# An antibody against a strand and helix of PurS

The site on bacterial PurS, a subunit of phosphoribosylformylglycinamidine synthase, posed a mixed chemical problem. A strand offered backbone hydrogen bonds and a helix offered hydrophobic side chains, but both were bordered by lysines and aspartates, which are costly to strip of water without a partner. No experimental data were used, so all structures and binding effects here are computed predictions.

Target sequence: MKAVVKIWLKNGVLDSQGKATYHTIRTMGYSDIVKDIKIDKLINIELNDIDKKTAIVKVDKMCQDMLVNTVIEDYSIDIV

Starting antibody Fv: VH: EVQLVESGGGLVQPGGSLRLSCAASGFTLSNYLMHWVRQAPGKGLEWVASIYAGNGDTSYADSVKGRFTISADTSKNTAYLQMNSLRAEDTAVYYCARGNTPGYYSVSHSGAAYWGQGTLVTVSS VL: DIQMTQSPSSLSASVGDRVTITCRASQSERLRVAWYQQKPGSAPSLLIYSDDSLQSGVPSRFSGSRSGTDFTLTISSLQPEDFATYYCQQGDYDPRLTFGQGTKVEIK

Predicted complex (target, then binder):
């Protein structure tokens, strides 16, 4: 089984990579159609087969302990 | 812009059935947890059911289990609540709500940022 | 099963007061609490998610905190538009929600 963790910055936190990318895309002539650019993270985790609720609990602990800076980031977990 | 519009409420006799609809716009319904939450007149909020159409998972409050069925039609971007064997205590305003962020589990598991206007269901003889 | 015990059930306060509302979970779980405001005739509005994260567009006078299984919503300086009913809500790892019974904040 596999866990997919999506991680993004909380509202109001500066996405410096996204802002730099946005400015570059603007100067290349796309400013008429591009309103904003944000850069998010995606983590794929291969898991041994276990029950889905147990997998979510353990992956959530990994997120809180290490994978996510919960001060500045929000995240979601899907088991696929 | 995210919008949720409930419909299908009305007056029904005990033992009757109704189907509520929650038409979603501004987002892909299958990427979010969708909830039905009800509020009896003068009472607090009570969770009824949830669906994550991305994987088909559903959950129900004990008070409605076996009588209500939550479903989604992703081609219409709409969630449904089929209510059978209705009782007087099911009388409430029924709200459709969307989880704060995409995904089955997220830090916003404990919250729903977008709510519809509600639809009134009255179960009375 | 997780139970949320919200207190007080109602309170009276004046504009400018600091207001504190508490929810206690029946179990110590790694779950998150949200706080909602509801005015008569309207749907609930999300104020706080994930214990202490302020929802976009919510005034900074609202704050949330957690100590073990005790969760607190604080309004630092009550405004006229803050007279409403407030609910805490805890999620489960299953997609279910558990609401507190609500706290009505009334003008003194």
């Amino acid at each position: 089984m596999k866990a997919v963790v999506k991680i993004w910055l909380k509202n109001g936190v500066l996405d410096s990579q996204g802002k730099a990318t946005y400015h570059t895309i603007r100067t290349m002539g796309y400013s008429d159609i591009v309103k904003d650019i944000k850069i998010d993270k995606l983590i794929n985790i291969e898991l041994n087969d276990i029950d889905k609720k147990t997998a979510i609990v353990k992956v959530d602990k990994m997120c809180q302990d290490m994978l996510v800076n919960t001060v500045i980031e929000d995240y979601s977990i899907d088991i696929v | 812009e995210v919008q949720l519009v409930e419909s299908g409420g009305g007056l029904v006799q005990p033992g009757g059935s109704l189907r509520l609809s929650c038409a979603a716009s501004g987002f892909t319904l299958s990427n979010y947890l969708m909830h039905w939450v009800r509020q009896a007149p003068g009472k607090g909020l009570e969770w009824v059911a949830s669906i994550y159409a991305g994987n088909g998972d559903t959950s129900y409050a004990d008070s409605v289990k076996g009588r209500f069925t939550i479903s989604a039609d992703t081609s219409k971007n709409t969630a449904y609540l089929q209510m059978n064997s209705l009782r007087a205590e099911d009388t409430a305003v029924y709200y459709c709500a969307r989880g704060n962020t995409p995904g089955y589990y997220s830090v916003s598991h404990s919250g729903a940022a977008y709510w519809g206007q509600g639809t009134l269901v009255t179960v009375s003889s | 099963d997780i139970q949320m015990t919200q207190s007080p059930s109602s309170l009276s306060a004046s504009v400018g007061d600091r207001v504190t509302i508490t929810c206690r979970a029946s179990q110590s779980e790694r779950l998150r609490v949200a706080w909602y405001q509801q005015k008569p005739g309207s749907a609930p509005s999300l104020l706080i998610y994930s214990d202490d994260s302020l929802q976009s567009g919510v005034p900074s006078r609202f704050s949330g905190s957690r100590s073990g299984t005790d969760f607190t919503l604080t309004i630092s300086s009550l405004q006229p538009e803050d007279f409403a009913t407030y609910y805490c809500q805890q999620g489960d790892y299953d997609p279910r929600l558990t609401f507190g019974q609500g706290t009505k904040v009334e003008i003194k």

Numbering is sequential along each chain. Antibody residues are marked heavy-chain or light-chain, and unmarked residues belong to PurS. Each mutant was compared with its parent, the best design up to that point.

At the outset, CDR-H3 paired its backbone with strand residues Tyr75 and Ile77. Heavy-chain Tyr104 and Tyr105 and light-chain Tyr93 lay against Ile56 on the helix.

## The helix face and its polar rim

The first mutant, heavy-chain Asp57Gly with light-chain Tyr49Asp, Ser56Gly and Tyr93Lys, scored below the parent and gave no reliable pose. The replaced residues had engaged Lys52, Asp74, Asn11 and the helix face, respectively. The new charges may have been repelled, the aspartate by Asp74 and the lysine by Lys53.

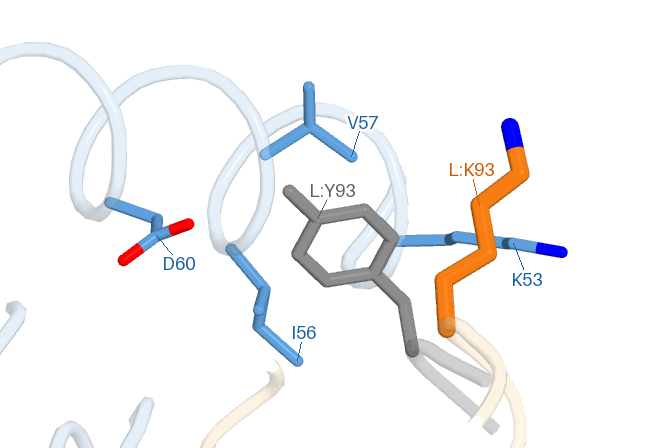
Light-chain Tyr93Lys, laid onto the parent's pose near Lys53, Ile56, Val57 and Asp60, with the old side chain gray, the new one orange and target residues blue. Throughout, dashed lines are the polar contacts of just the one model drawn; the text follows the consensus of the predictions, so the two can differ.

Heavy-chain Asp57Gly and Tyr104Ser, together with light-chain Tyr49Ser and Ser53Asn, were predicted to weaken binding. The complex could not be modelled with confidence. Glycine could not keep the salt bridge to Lys52, and serines offered little to replace the rings against Ile56 and Asp74.

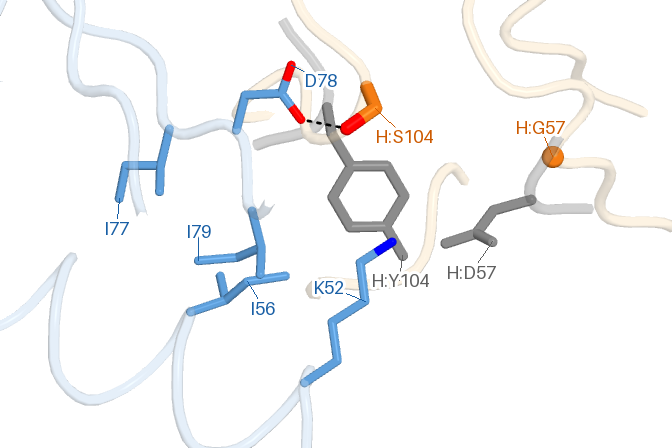
Heavy-chain Tyr104Ser and Asp57Gly near Lys52, Ile56 and Asp78.

Pairing heavy-chain Tyr105Phe with light-chain Tyr49Asp came out behind in the prediction, again without a settled pose. One mutation removed the hydroxyl that had bonded to Asp60, and the other put an acid where a tyrosine had bonded to Asp74. This mutant alone could not separate their effects.

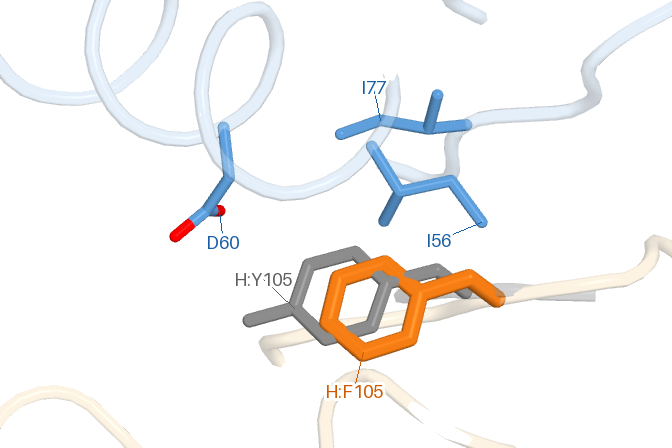
Heavy-chain Tyr105Phe beside Ile56, Asp60 and Ile77.

Heavy-chain Tyr104Val with light-chain Asp92Gln was predicted to be harmful. The aspartate had only grazed Lys53, whereas the tyrosine had rested on Ile56 and bonded to Asp78 through its backbone. A short, branched valine might have reached the helix poorly, though no dependable pose emerged to show it.

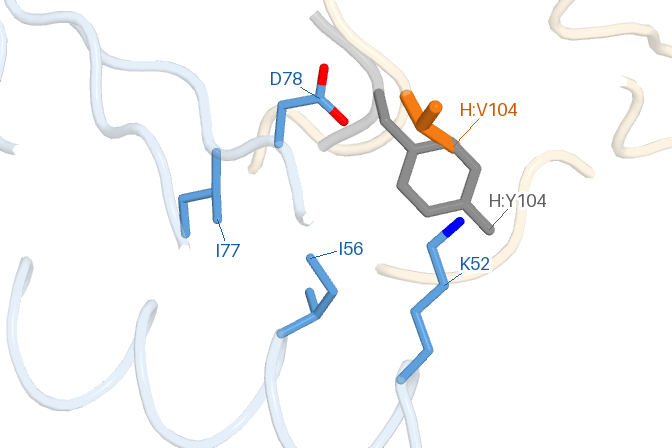
Heavy-chain Tyr104Val among Lys52, Ile56, Ile77 and Asp78.

A mutant carrying heavy-chain Gly103Phe and light-chain Arg30Ser, Arg32Ile and Tyr93Leu scored below the parent, and its placement was uncertain. The light-chain side chains had donated hydrogen bonds to Gln64, Tyr75 and Asp60, which their replacements were too short or too nonpolar to reproduce. The phenylalanine also added bulk close to Ser76 and Asp78.

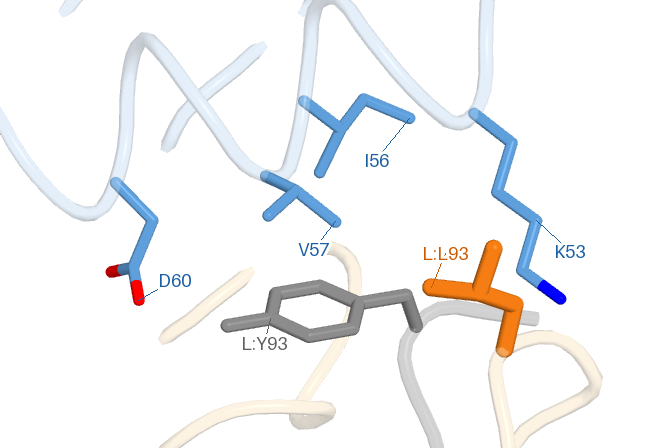
Light-chain Tyr93Leu facing Lys53, Ile56, Val57 and Asp60.

## CDR-H2, CDR-L2 and the ends of the strand

Heavy-chain Tyr52Pro and light-chain Ser53Asp together were predicted to weaken binding, and no convincing complex formed. Proline could not supply the tyrosine's hydrogen bond to Asp78. The serine had bonded to Lys10, which an aspartate might also suit, but Asp74 lay close enough that repulsion was plausible.

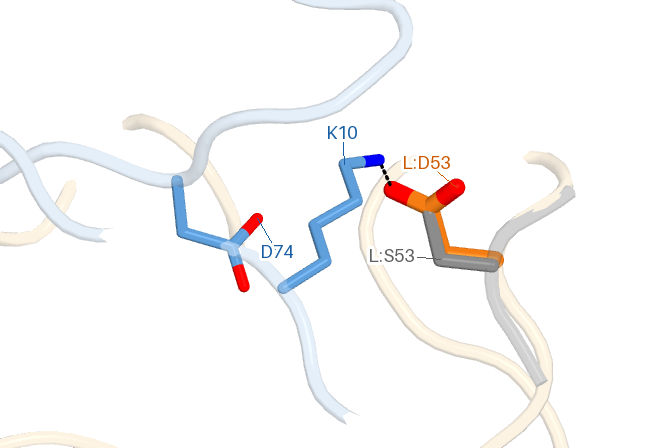
Light-chain Ser53Asp near Lys10 and Asp74.

Heavy-chain Asn55Asp, Tyr105Phe and Val107Ser, combined with light-chain Ser53Arg, came out far ahead in the prediction, and this mutant became the parent. Heavy-chain Asp55 turned a glancing contact with Lys52 into a salt bridge. Heavy-chain Phe105 gave up the hydrogen bond to Asp60 but kept its packing and its backbone pairing with Ile77, while light-chain Arg30 gained a salt bridge to Asp60 and a bond to Tyr75. Heavy-chain Ser107 preserved the strand pairing and added hydrogen bonds to Asp74 and the Tyr75 backbone.

Light-chain Arg53 formed a salt bridge with Asp74, despite lying against the like-charged Lys10, and light-chain Tyr49 let go of that aspartate. Better charge pairing may explain the gain, although no mutation could be credited alone. Phenylalanine was evidently acceptable here, which cast suspicion on light-chain Tyr49Asp in the earlier pairing.

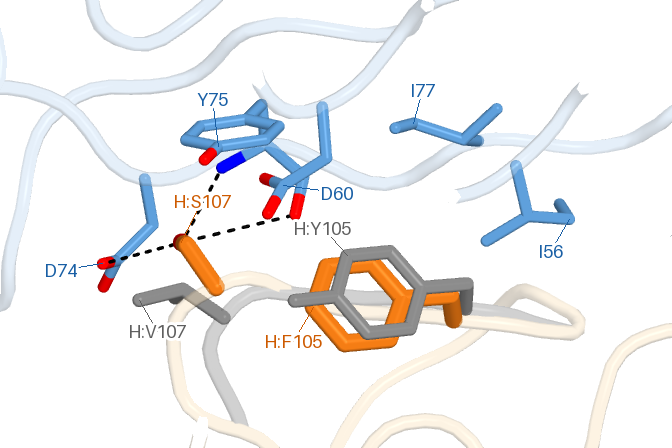
Heavy-chain Tyr105Phe and Val107Ser with Ile56, Asp60, Asp74, Tyr75 and Ile77.

Heavy-chain Gly54Asn with light-chain Gly91Gln was predicted to be helpful, and both were carried forward. Neither position touched PurS consistently before or after, but heavy-chain Asp57 recovered the salt bridge to Lys52 seen in the starting design. Replacing glycines may have steadied the loops.

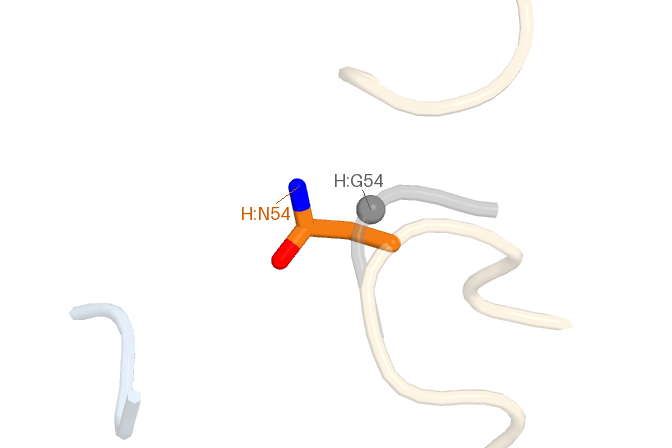
Heavy-chain Gly54Asn, with no target residue close enough to be drawn.

## Across the strand and helix

Heavy-chain Ser108Tyr plus light-chain Tyr93Val scored far below the new parent. The added ring settled against Trp8 and Asp74, which the serine had hardly reached. The valine touched Lys53 and Ile56 but lost the tyrosine's hold on Val57 and Asp60, and light-chain Arg30 shifted from Tyr75 toward the helix. The extra packing apparently did not make up for these disturbances.

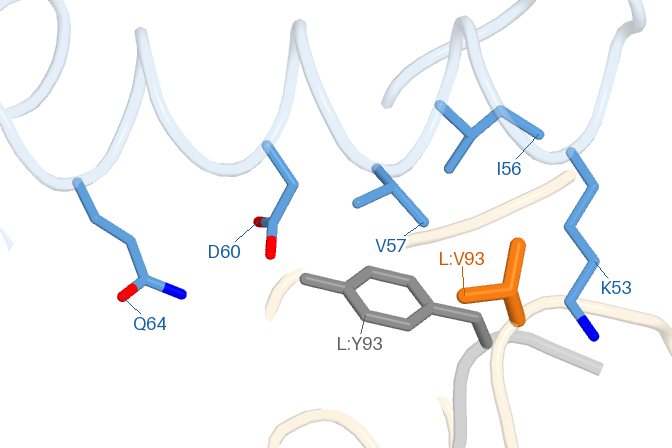
Light-chain Tyr93Val against Lys53, Ile56, Val57 and Asp60.

Heavy-chain Pro102Asp and Ser107Ile were predicted to weaken binding greatly. The aspartate gained a salt bridge to Lys6 and a backbone bond to Ser76, but the isoleucine merely leaned on Tyr75, without the serine's hydrogen bonds or backbone pairing. Heavy-chain Phe105 left Ile77, and light-chain Arg30 lost Asp60 and Tyr75. CDR-H3 seemed to have reseated itself, at a cost its new contacts did not repay.

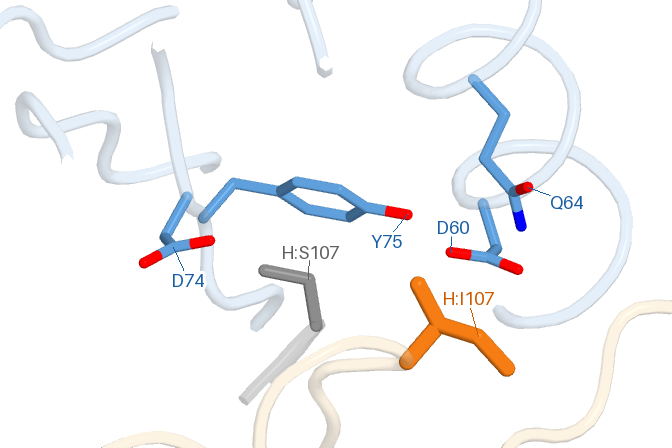
Heavy-chain Ser107Ile with Asp60, Gln64, Asp74 and Tyr75.

Introducing heavy-chain Asp55Val and light-chain Arg53Phe was predicted to be very harmful, leaving no trustworthy pose. Nonpolar side chains replaced the salt-bridge partners of Lys52 and Asp74. Any relief from removing a positive charge beside Lys10 was presumably outweighed.

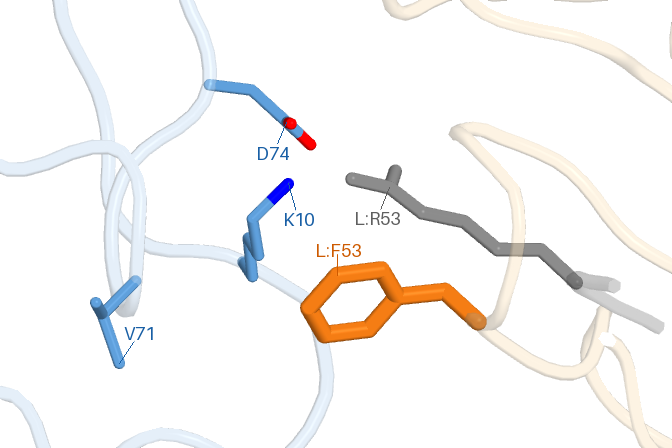
Light-chain Arg53Phe near Lys10, Val71 and Asp74.

The mutant with heavy-chain Asp55Asn, Tyr104Phe and Ser107Ile and light-chain Arg30Val fell far behind in the prediction. It could not be placed reliably. It had given up the charges that paired with Lys52 and Asp60, the serine hydroxyl on the strand and the tyrosine hydroxyl, so the damage may have been cumulative.

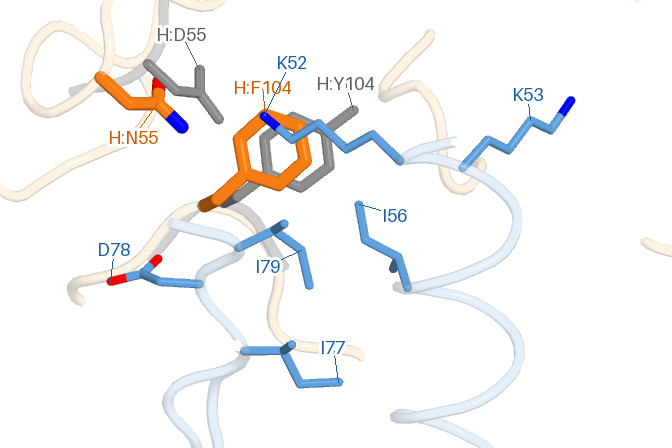
Heavy-chain Tyr104Phe and Asp55Asn near Lys52, Ile56 and Asp78.

Heavy-chain Tyr104Trp with light-chain Tyr93Leu also scored far below the parent and lacked a well-defined pose. Both tyrosines had shared Ile56. Tryptophan may have been too large beside Lys52 and Ile56, while leucine could not hydrogen-bond to Asp60.

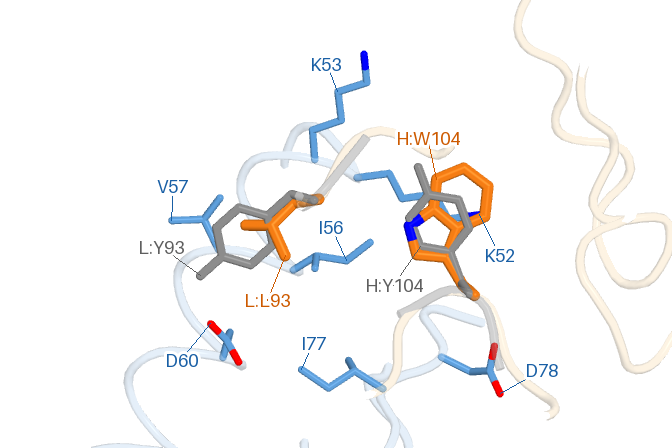
Heavy-chain Tyr104Trp and light-chain Tyr93Leu around Lys52, Ile56, Val57 and Asp60.

## The flanks of CDR-H3 and CDR-L1

Heavy-chain His109Gly and Ala112Leu were predicted to strengthen binding, and this mutant took over as parent. Neither position made a lasting target contact in either design. Heavy-chain Ser106 actually lost its contacts with Tyr75 and Ser76, and heavy-chain Ser107 its bond to Asp74. The contacts did not explain the gain, which may have come from loop conformation.

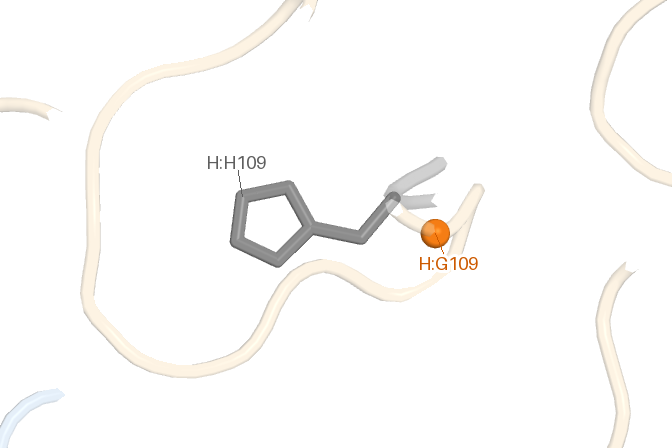
Heavy-chain His109Gly, with no target residue near enough to show.

Heavy-chain Tyr104Phe with light-chain Arg30Ile came out behind in the prediction. The phenylalanine kept the packing on Lys52 and Ile56 and the backbone bond to Asp78, whereas the isoleucine lost the arginine's links to Asp60 and Tyr75. Losing the arginine was therefore the likelier cause, even though light-chain Asp94 picked up a salt bridge to Lys53.

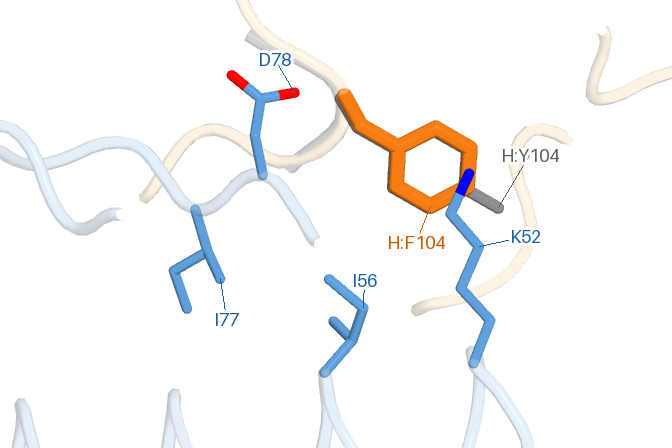
Heavy-chain Tyr104Phe with Lys52, Ile56, Ile77 and Asp78.

## The whole interface

The best design carried heavy-chain Gly54Asn, Asn55Asp, Tyr105Phe, Val107Ser, His109Gly and Ala112Leu, with light-chain Ser53Arg and Gly91Gln. It scored far above the start, and its interface was predicted with confidence.

Final sequence: VH: EVQLVESGGGLVQPGGSLRLSCAASGFTLSNYLMHWVRQAPGKGLEWVASIYANDGDTSYADSVKGRFTISADTSKNTAYLQMNSLRAEDTAVYYCARGNTPGYFSSSGSGLAYWGQGTLVTVSS VL: DIQMTQSPSSLSASVGDRVTITCRASQSERLRVAWYQQKPGSAPSLLIYSDDRLQSGVPSRFSGSRSGTDFTLTISSLQPEDFATYYCQQQDYDPRLTFGQGTKVEIK

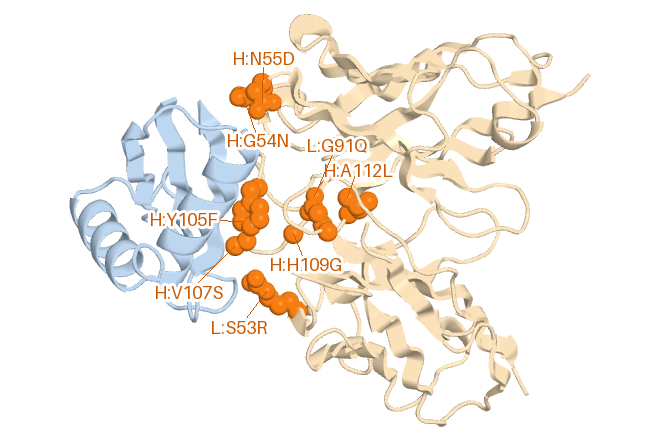
The final complex, with PurS pale blue, the antibody pale orange and side chains that differ from the start as orange spheres.

The predictions favored aromatic rings around Ile56: tyrosine at heavy-chain 104, phenylalanine at heavy-chain 105, and tyrosine at light-chain 93, where it also bonded to Asp60. Along the strand, they favored backbone pairing from heavy-chain 105 and 107 to Ile77 and Tyr75, with a small polar serine at the latter position. Heavy-chain Tyr52 on Asp78 and Thr101 on Trp8 completed that side.

Around this core, the preferred design matched the target's charges, with heavy-chain Asp55 and Asp57 for Lys52, light-chain Arg30 for Asp60 and light-chain Arg53 for Asp74. The predictions argued against making these partners nonpolar, putting light-chain acids near Asp74, replacing the central rings with smaller side chains, or placing tryptophan at heavy-chain 104 or isoleucine at heavy-chain 107. Every mutant combined several mutations, so each of these preferences remains an inference.